# Minibinder design against acetone carboxylase subunit gamma

Target, bacterial acetone carboxylase subunit gamma: MNIPGEDRTQCDVCSSLSESEYGYSKYGWPDHDVDLPDAAGSLVMVKDLKPLSERKLQLWRCPGCGAWFLYTTDYEYLTNGTEDEQFLTRLSEEEAAEYLNRPEAP

Starting minibinder: GRAIAPDGKEYEFTESDYDFIEYAAYYAVMNGMTEDEIRDYVRSNVKDPELAALYHEYVMIQADRMRRRLAEQALRQ

Here is the predicted structure of the unmutated complex.
Amino acid sequence: MNIPGEDRTQCDVCSSLSESEYGYSKYGWPDHDVDLPDAAGSLVMVKDLKPLSERKLQLWRCPGCGAWFLYTTDYEYLTNGTEDEQFLTRLSEEEAAEYLNRPEAP
Amino acid sequence: GRAIAPDGKEYEFTESDYDFIEYAAYYAVMNGMTEDEIRDYVRSNVKDPELAALYHEYVMIQADRMRRRLAEQALRQ
């Protein structure tokens, strides 16, 4: 029986992940570092769209429920180091399909 | 992306700036290059001396990051 608006199923692996998650680090200010939630570490990389770059673009999937995520990183140069960001974004099936169909960068 | 030079000046980097610095850093790490060798490598590939000096600073930063990552990977094996 389907009850509109009710969801009684939650993924044991990725349900703690929001639509968008953010990580941050800055040289010289380690006390302000923010990691992605621990659940992000359980996701599996399915496709690396920029395998030669330190500015990552990767398609990840939850092994528990099959949800798709996009993992991207960026950084900027500071005087003595870098300021780094991580982004983890939940994707629709349509968005994930678009990434799956892209050729990988050499 | 934003790059802040040691003197505090800001520059706008494109993807080709990041790509060059990352490649040069990888090349330097894999070949065990000294700071002076890295500087010479950058100067031979970048004609503008001001840009070459800036790139050298960032290649040193990126090489250090790569060395740390490789060392961490080796400890897990």
């Amino acid at each position: 029986m389907n009850i509109p608006g009710e969801d009684r199923t939650q993924c044991d692996v990725c349900s703690s992940l929001s639509e968008s998650e953010y990580g941050y680090s800055k040289y010289g200010w380690p006390d302000h570092d923010v990691d992605l939630p621990d659940a992000a570490g359980s996701l599996v990389m399915v496709k690396d769209l920029k395998p030669l770059s330190e500015r990552k673009l990767q398609l990840w999937r939850c092994p528990g429920c099959g949800a798709w995520f996009l993992y991207t990183t960026d950084y900027e140069y500071l005087t003595n180091g870098t300021e780094d960001e991580q982004f983890l974004t939940r994707l629709s099936e349509e968005e994930a399909a678009e990434y799956l169909n892209r050729p990988e960068a050499p | 992306g934003r790059a802040i030079a040691p003197d505090g000046k800001e520059y706008e980097f494109t993807e080709s700036d990041y790509d060059f610095i990352e490649y040069a850093a990888y090349y330097a790490v894999m070949n065990g290059m000294t700071e002076d060798e890295i500087r010479d490598y950058v100067r031979s590939n970048v004609k503008d001396p001001e840009l070459a000096a800036l790139y050298h600073e960032y290649v040193m930063i990126q090489a250090d990051r790569m060395r740390r990552r490789l060392a961490e990977q080796a400890l897990r094996q």

All complexes described here were modelled, and the binding outcomes are predictions drawn from those models rather than measurements.

Design 1. The binder mutations P6I/E22S greatly reduced predicted binding relative to the starting design. Binder Pro6 had only grazed target Thr79, but binder Glu22 had rested against target Glu54 and hydrogen-bonded to its backbone and to target Tyr75. The variant could not be placed reliably on the target. Serine was probably too short to keep those bonds, although replacing the loop proline may also have mattered.

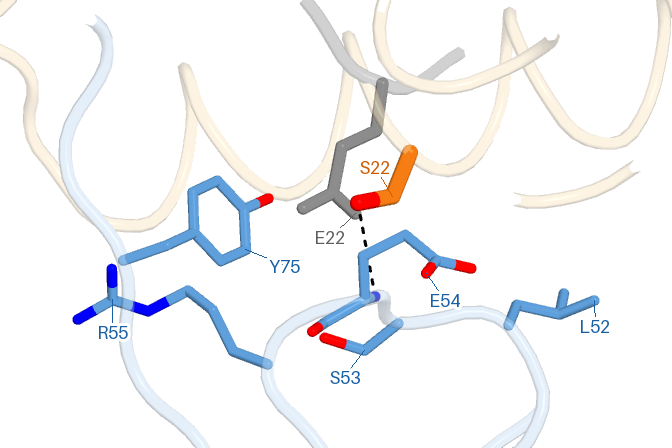
E22S, with the old side chain in gray, the new one in orange, and target Leu52, Ser53, Glu54, Arg55 and Tyr75 in blue. The close-ups each come from a single predicted structure, whose polar contacts are dashed; a bond that most other predictions lack is treated as absent in the text.

Design 2. E15W/Y18W/E22N was predicted to bind far more weakly than the starting design. On the binder's first helix, Glu15 had formed a salt bridge with target Lys50, Tyr18 had lain against target Arg55, Tyr75 and Tyr77, and Glu22 had engaged target Glu54 and Tyr75. No dependable complex emerged, so the added bulk could not be separated from the loss of the acidic groups.

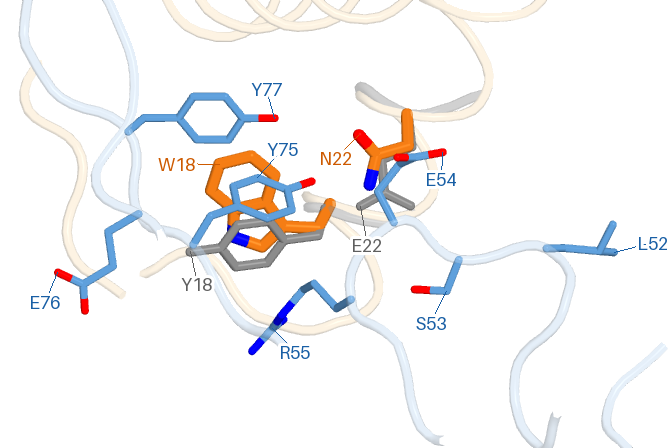
Y18W/E22N laid onto the earlier design's pose, near target Glu54, Arg55, Tyr75 and Tyr77.

Design 3. With I4F/Q62E, predicted binding was essentially unchanged, and the starting design remained the incumbent. Binder Ile4 had paired its backbone with target Tyr77 and touched target Leu78, whereas Phe4 made no lasting contact. Binder Glu62 gained packing and a hydrogen bond with target Tyr77, but brought negative charge close to target Glu54. The gains and losses may have cancelled.

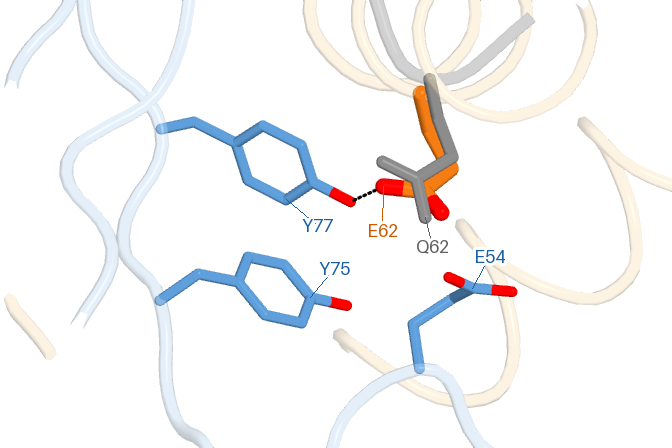
Q62E beside target Glu54, Tyr75 and Tyr77.

Design 4. Q62M/Q73A improved predicted binding and became the incumbent. On the binder's third helix, Gln62 had scarcely reached target Glu54, Tyr75 and Tyr77. Met62 settled against them, and binder Arg65 gained a salt bridge to target Glu54. A flexible, uncharged side chain plausibly suited this patch of aromatic rings beside an acid. Binder position 73 had no steady contact before or after, making Q62M the likelier cause, though it was not tested alone.

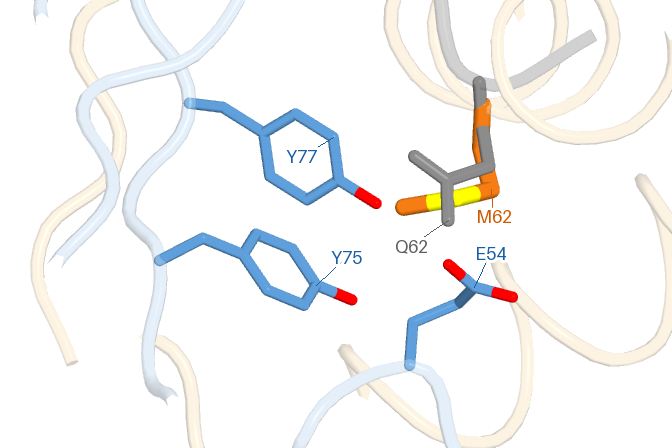
Q62M beside target Glu54, Tyr75 and Tyr77.

Design 5. E15K/Y58F/A71Y was predicted to bind more tightly and replaced the incumbent. Binder Lys15 gave up the salt bridge that Glu15 had by then formed with target Arg55. Binder Phe58 lay against target Tyr77 as the tyrosine had, and binder position 71 stayed out of contact. Elsewhere, binder Ala3, Pro6 and Glu22 gained packing with target Tyr77, Thr79 and Tyr75, respectively, while binder Ile21 left target Tyr77. The mutated residues' own contacts did not explain the improvement.

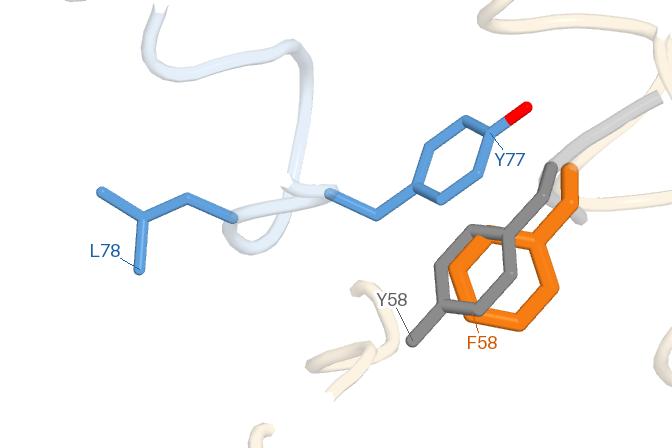
Y58F with target Tyr77 and Leu78.

Design 6. K15E/R65K reduced predicted binding and was not kept. Binder Glu15 recovered its salt bridge with target Arg55. Binder Lys65 retained the arginine's links to target Thr82 and Asp84 and reached target Tyr27, but lost the salt bridge to target Glu54 and the packing against Thr82. Arginine's broad charged group may have spanned the two acids better than lysine could, although K15E could have shared the cost.

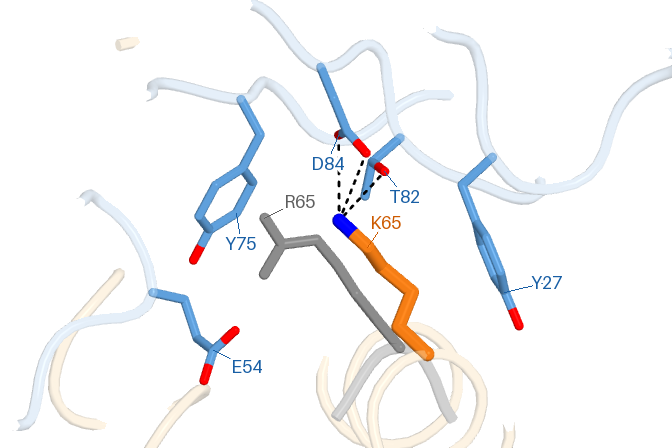
R65K among target Tyr27, Glu54, Tyr75, Thr82 and Asp84.

Design 7. A5G/Y18R/Y55F was predicted to bind more weakly than the incumbent. Binder Arg18 exchanged the tyrosine's packing against target Arg55, Tyr75 and Tyr77 for a salt bridge with target Glu76, and placed its positive charge near that of Arg55. This may have been a poor trade. Binder positions 5 and 55 made little or no contact, though glycine could have loosened the binder's first strand.

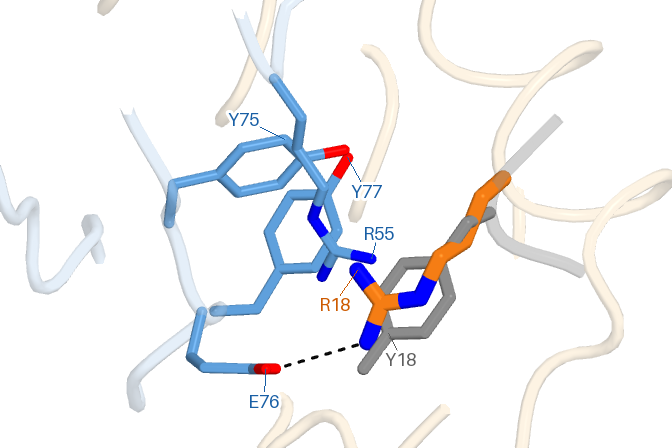
Y18R with target Arg55, Tyr75, Glu76 and Tyr77.

Design 8. Predicted binding was reduced with I4R/Y18R/V46I. Binder Arg4 still paired with the backbone of target Tyr77 and touched target Leu78, but lacked the incumbent's backbone hydrogen bond to target Thr79. Binder Arg18 bridged to target Glu76 while lying against the like-charged target Arg55, and binder position 46 remained off the interface. Shorter strand pairing and charge repulsion were both plausible costs.

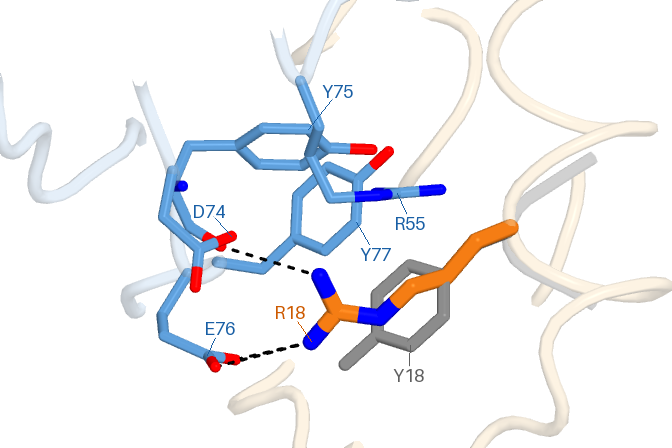
Y18R with target Arg55, Asp74, Tyr75, Glu76 and Tyr77.

Design 9. I4R/Y18R was also predicted to bind more weakly than the incumbent, so the decline did not require V46I. Binder Arg4 again lacked the backbone bond to target Thr79, and binder Arg18 sat against target Arg55, this time with no salt bridge to offset it. The effects of the two arginines remained unseparated.

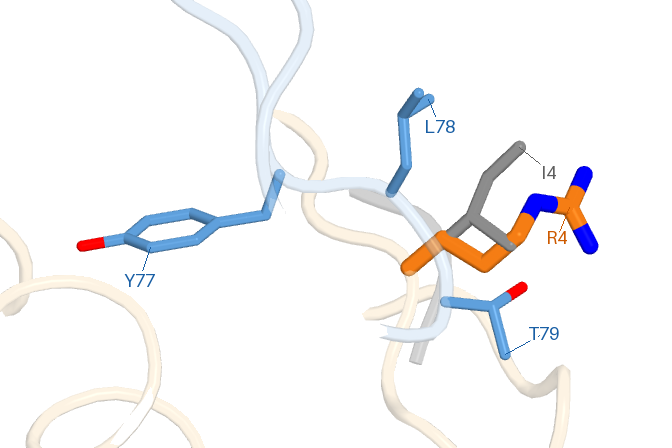
I4R alongside target Tyr77, Leu78 and Thr79.

Design 10. Y18R/R65K reduced predicted binding, and the incumbent stood. Binder Arg18 reached target Glu76 but stayed close to target Arg55 and gave up the contacts with target Tyr75 and Tyr77. Binder Lys65 held target Asp84 and touched target Tyr27, while losing target Glu54 and Thr82. As in design 6, lysine appeared to do only part of the arginine's work.

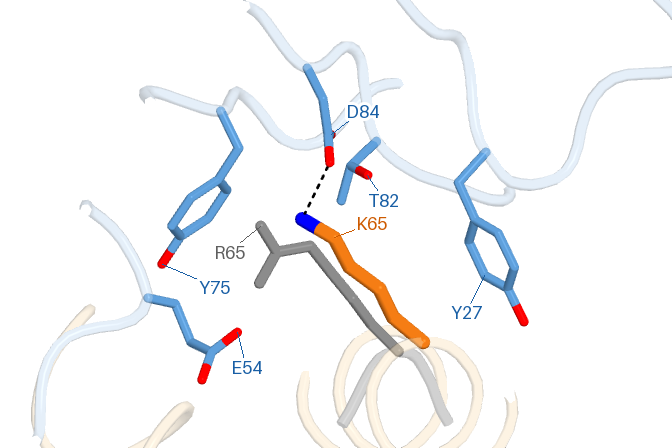
R65K with target Tyr27, Glu54, Tyr75, Thr82 and Asp84.

Design 11. I4W/I61N was predicted to bind much more weakly, and its position on the target was uncertain. Binder Ile4 had run alongside target Tyr77, Leu78 and Thr79, while binder Ile61 had covered target Tyr77, Asn80 and Gly81. Tryptophan may have disturbed the strand pairing, as phenylalanine seemed to in design 3, and polar asparagine was probably a poor substitute for a hydrophobic packing residue.

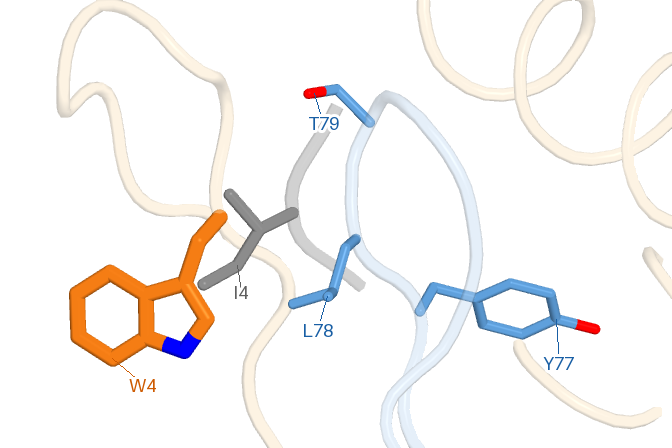
I4W alongside target Tyr77, Leu78 and Thr79.

Design 12. With I4E/P6M/E22H, predicted binding was sharply reduced, and no reliable bound arrangement was found. Besides the strand-pairing Ile4, the binder lost Pro6, which had touched target Thr79, and Glu22, which had hydrogen-bonded to target Glu54 and Tyr75 and formed a salt bridge with target Arg55. Histidine, lacking a negative charge, was unlikely to sustain that network, but any of the mutations could have contributed.

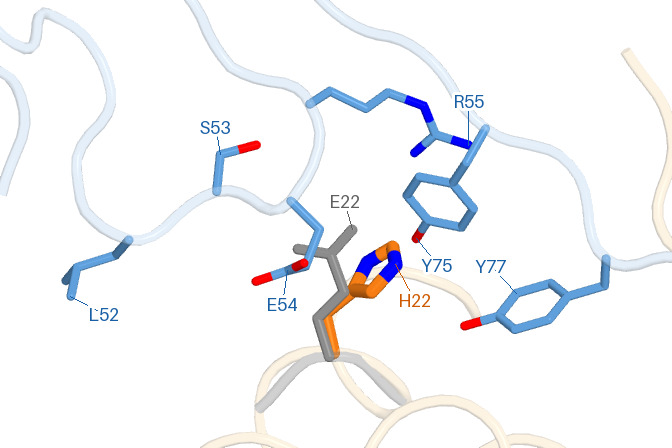
E22H laid onto the earlier design's pose, near target Glu54, Arg55, Tyr75 and Tyr77.

Design 13. R65G/R69K greatly reduced predicted binding, leaving no trustworthy model of the complex. Binder Arg65 had linked target Glu54, Thr82 and Asp84, and binder Arg69 had also paired with target Glu54. Glycine removed the side chain at position 65 and may have destabilized the third helix. Keeping a positive charge at position 69 was evidently not enough.

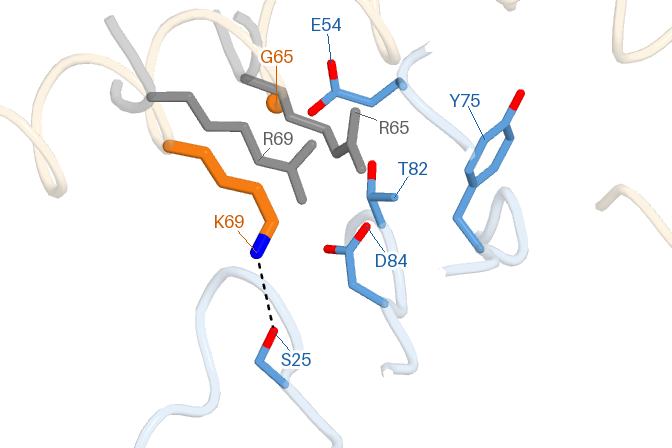
R65G/R69K near target Ser25, Glu54, Tyr75, Thr82 and Asp84.

Design 14. A5Q/R65Y/R69H was predicted to bind far more weakly and had no well-defined placement. Binder Ala5 had only brushed target Thr79, so the likelier cause lay in replacing the binder arginines that faced target Glu54 and Asp84. Together with design 13, this suggested that the acidic patch needed positive charge and that bulky rings could not stand in for it.

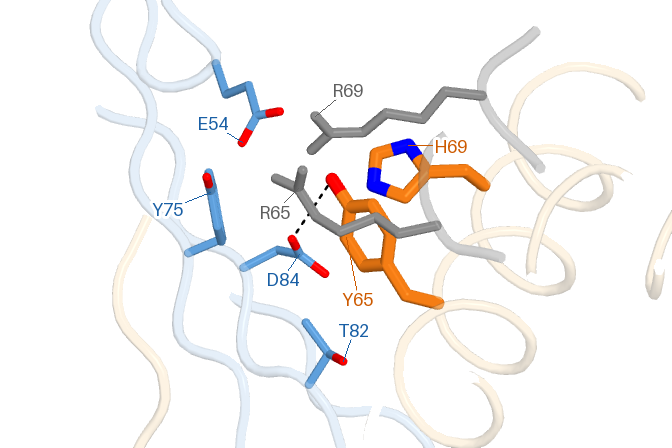
R65Y/R69H near target Glu54, Tyr75, Thr82 and Asp84.

Design 15. K15E/Y18R improved predicted binding and became the incumbent. Binder Arg18 still lay against target Arg55, but now formed a salt bridge with target Asp74. Binder Glu15 and Asp19 both paired with target Arg55, while binder Arg69 lost its bridge to target Glu54. Each mutation had earlier appeared only in designs with reduced predicted binding, and Arg18 had always been accompanied by Lys15. An acid one helical turn away may have offset the crowded positive charges and made the arginine useful.

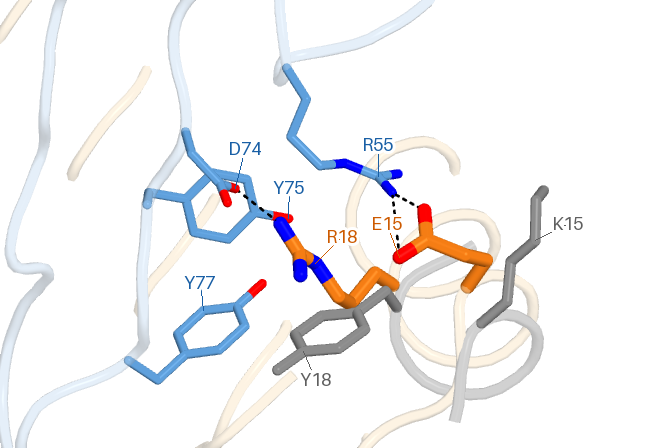
K15E/Y18R with target Arg55, Asp74, Tyr75 and Tyr77.

Design 16. R18W/I61L was predicted to bind much more weakly than the new incumbent. Binder Trp18 lay against target Arg55, Tyr75 and Tyr77, much as tyrosine had, but lost the salt bridge to target Asp74. Binder Leu61 kept target Tyr77 and lost target Asn80 and Gly81. Binder Ala3 and Phe13 also left target Tyr77, and binder Ile4 lost its backbone bond to target Thr79. The changed side-chain shapes may have shifted the binder's strands, though neither mutation was isolated.

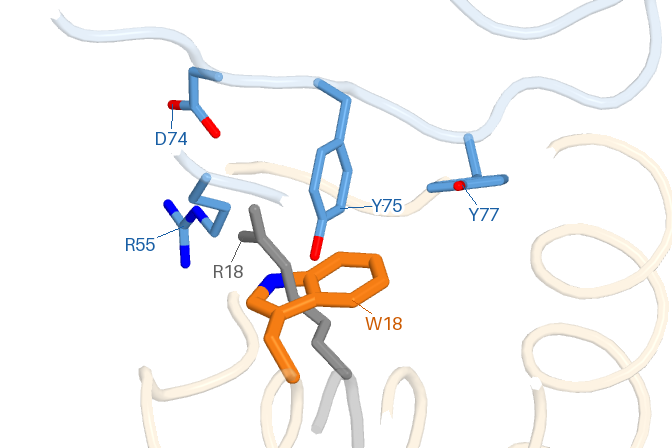
R18W with target Arg55, Asp74, Tyr75 and Tyr77.

Design 15 was the best overall and was predicted to bind far more tightly than the starting design, with a confidently modelled interface. It carried Y18R/Y58F/Q62M/A71Y/Q73A, position 15 having returned to glutamate.

Final sequence: GRAIAPDGKEYEFTESDRDFIEYAAYYAVMNGMTEDEIRDYVRSNVKDPELAALYHEFVMIMADRMRRRLYEAALRQ

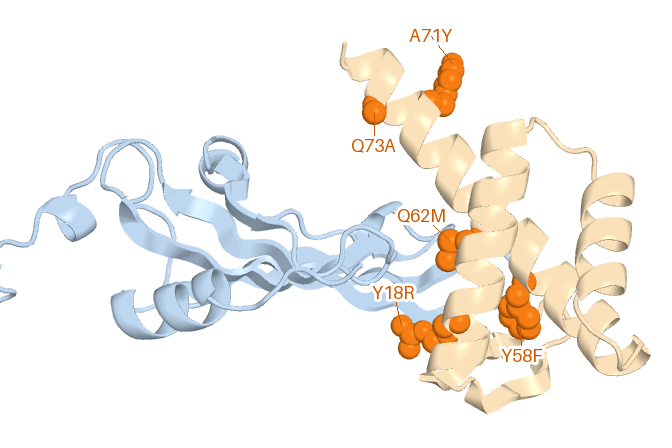
The whole final complex, with the target in pale blue, the binder in pale orange and the side chains that differ from the start as orange spheres.

The predictions favored a binder that paired a strand with target Tyr77 to Thr79 and surrounded Tyr77 with nonpolar side chains. Binder Ile4 supplied the pairing, while binder Ala3, Phe13, Phe58, Ile61 and Met62 supplied the packing. Isoleucine at 61 also reached target Asn80 and Gly81, and methionine at 62 covered target Glu54 and Tyr75 without adding charge.

Around that core, the predictions favored complementary charges. Binder Glu22 engaged target Glu54, Arg55 and Tyr75, binder Glu15 and Asp19 faced target Arg55, and binder Arg65, supported by Arg69, served the acidic patch of target Glu54 and Asp84. Arginine at binder position 18 was favored only alongside Glu15, where it reached target Asp74.

The binder changes to avoid, as inferred from combined mutations, were aromatic or charged residues at 4, tryptophan at 18, Arg18 together with Lys15, loss of the acid at 22, asparagine or leucine at 61, and replacement of Arg65, even by lysine.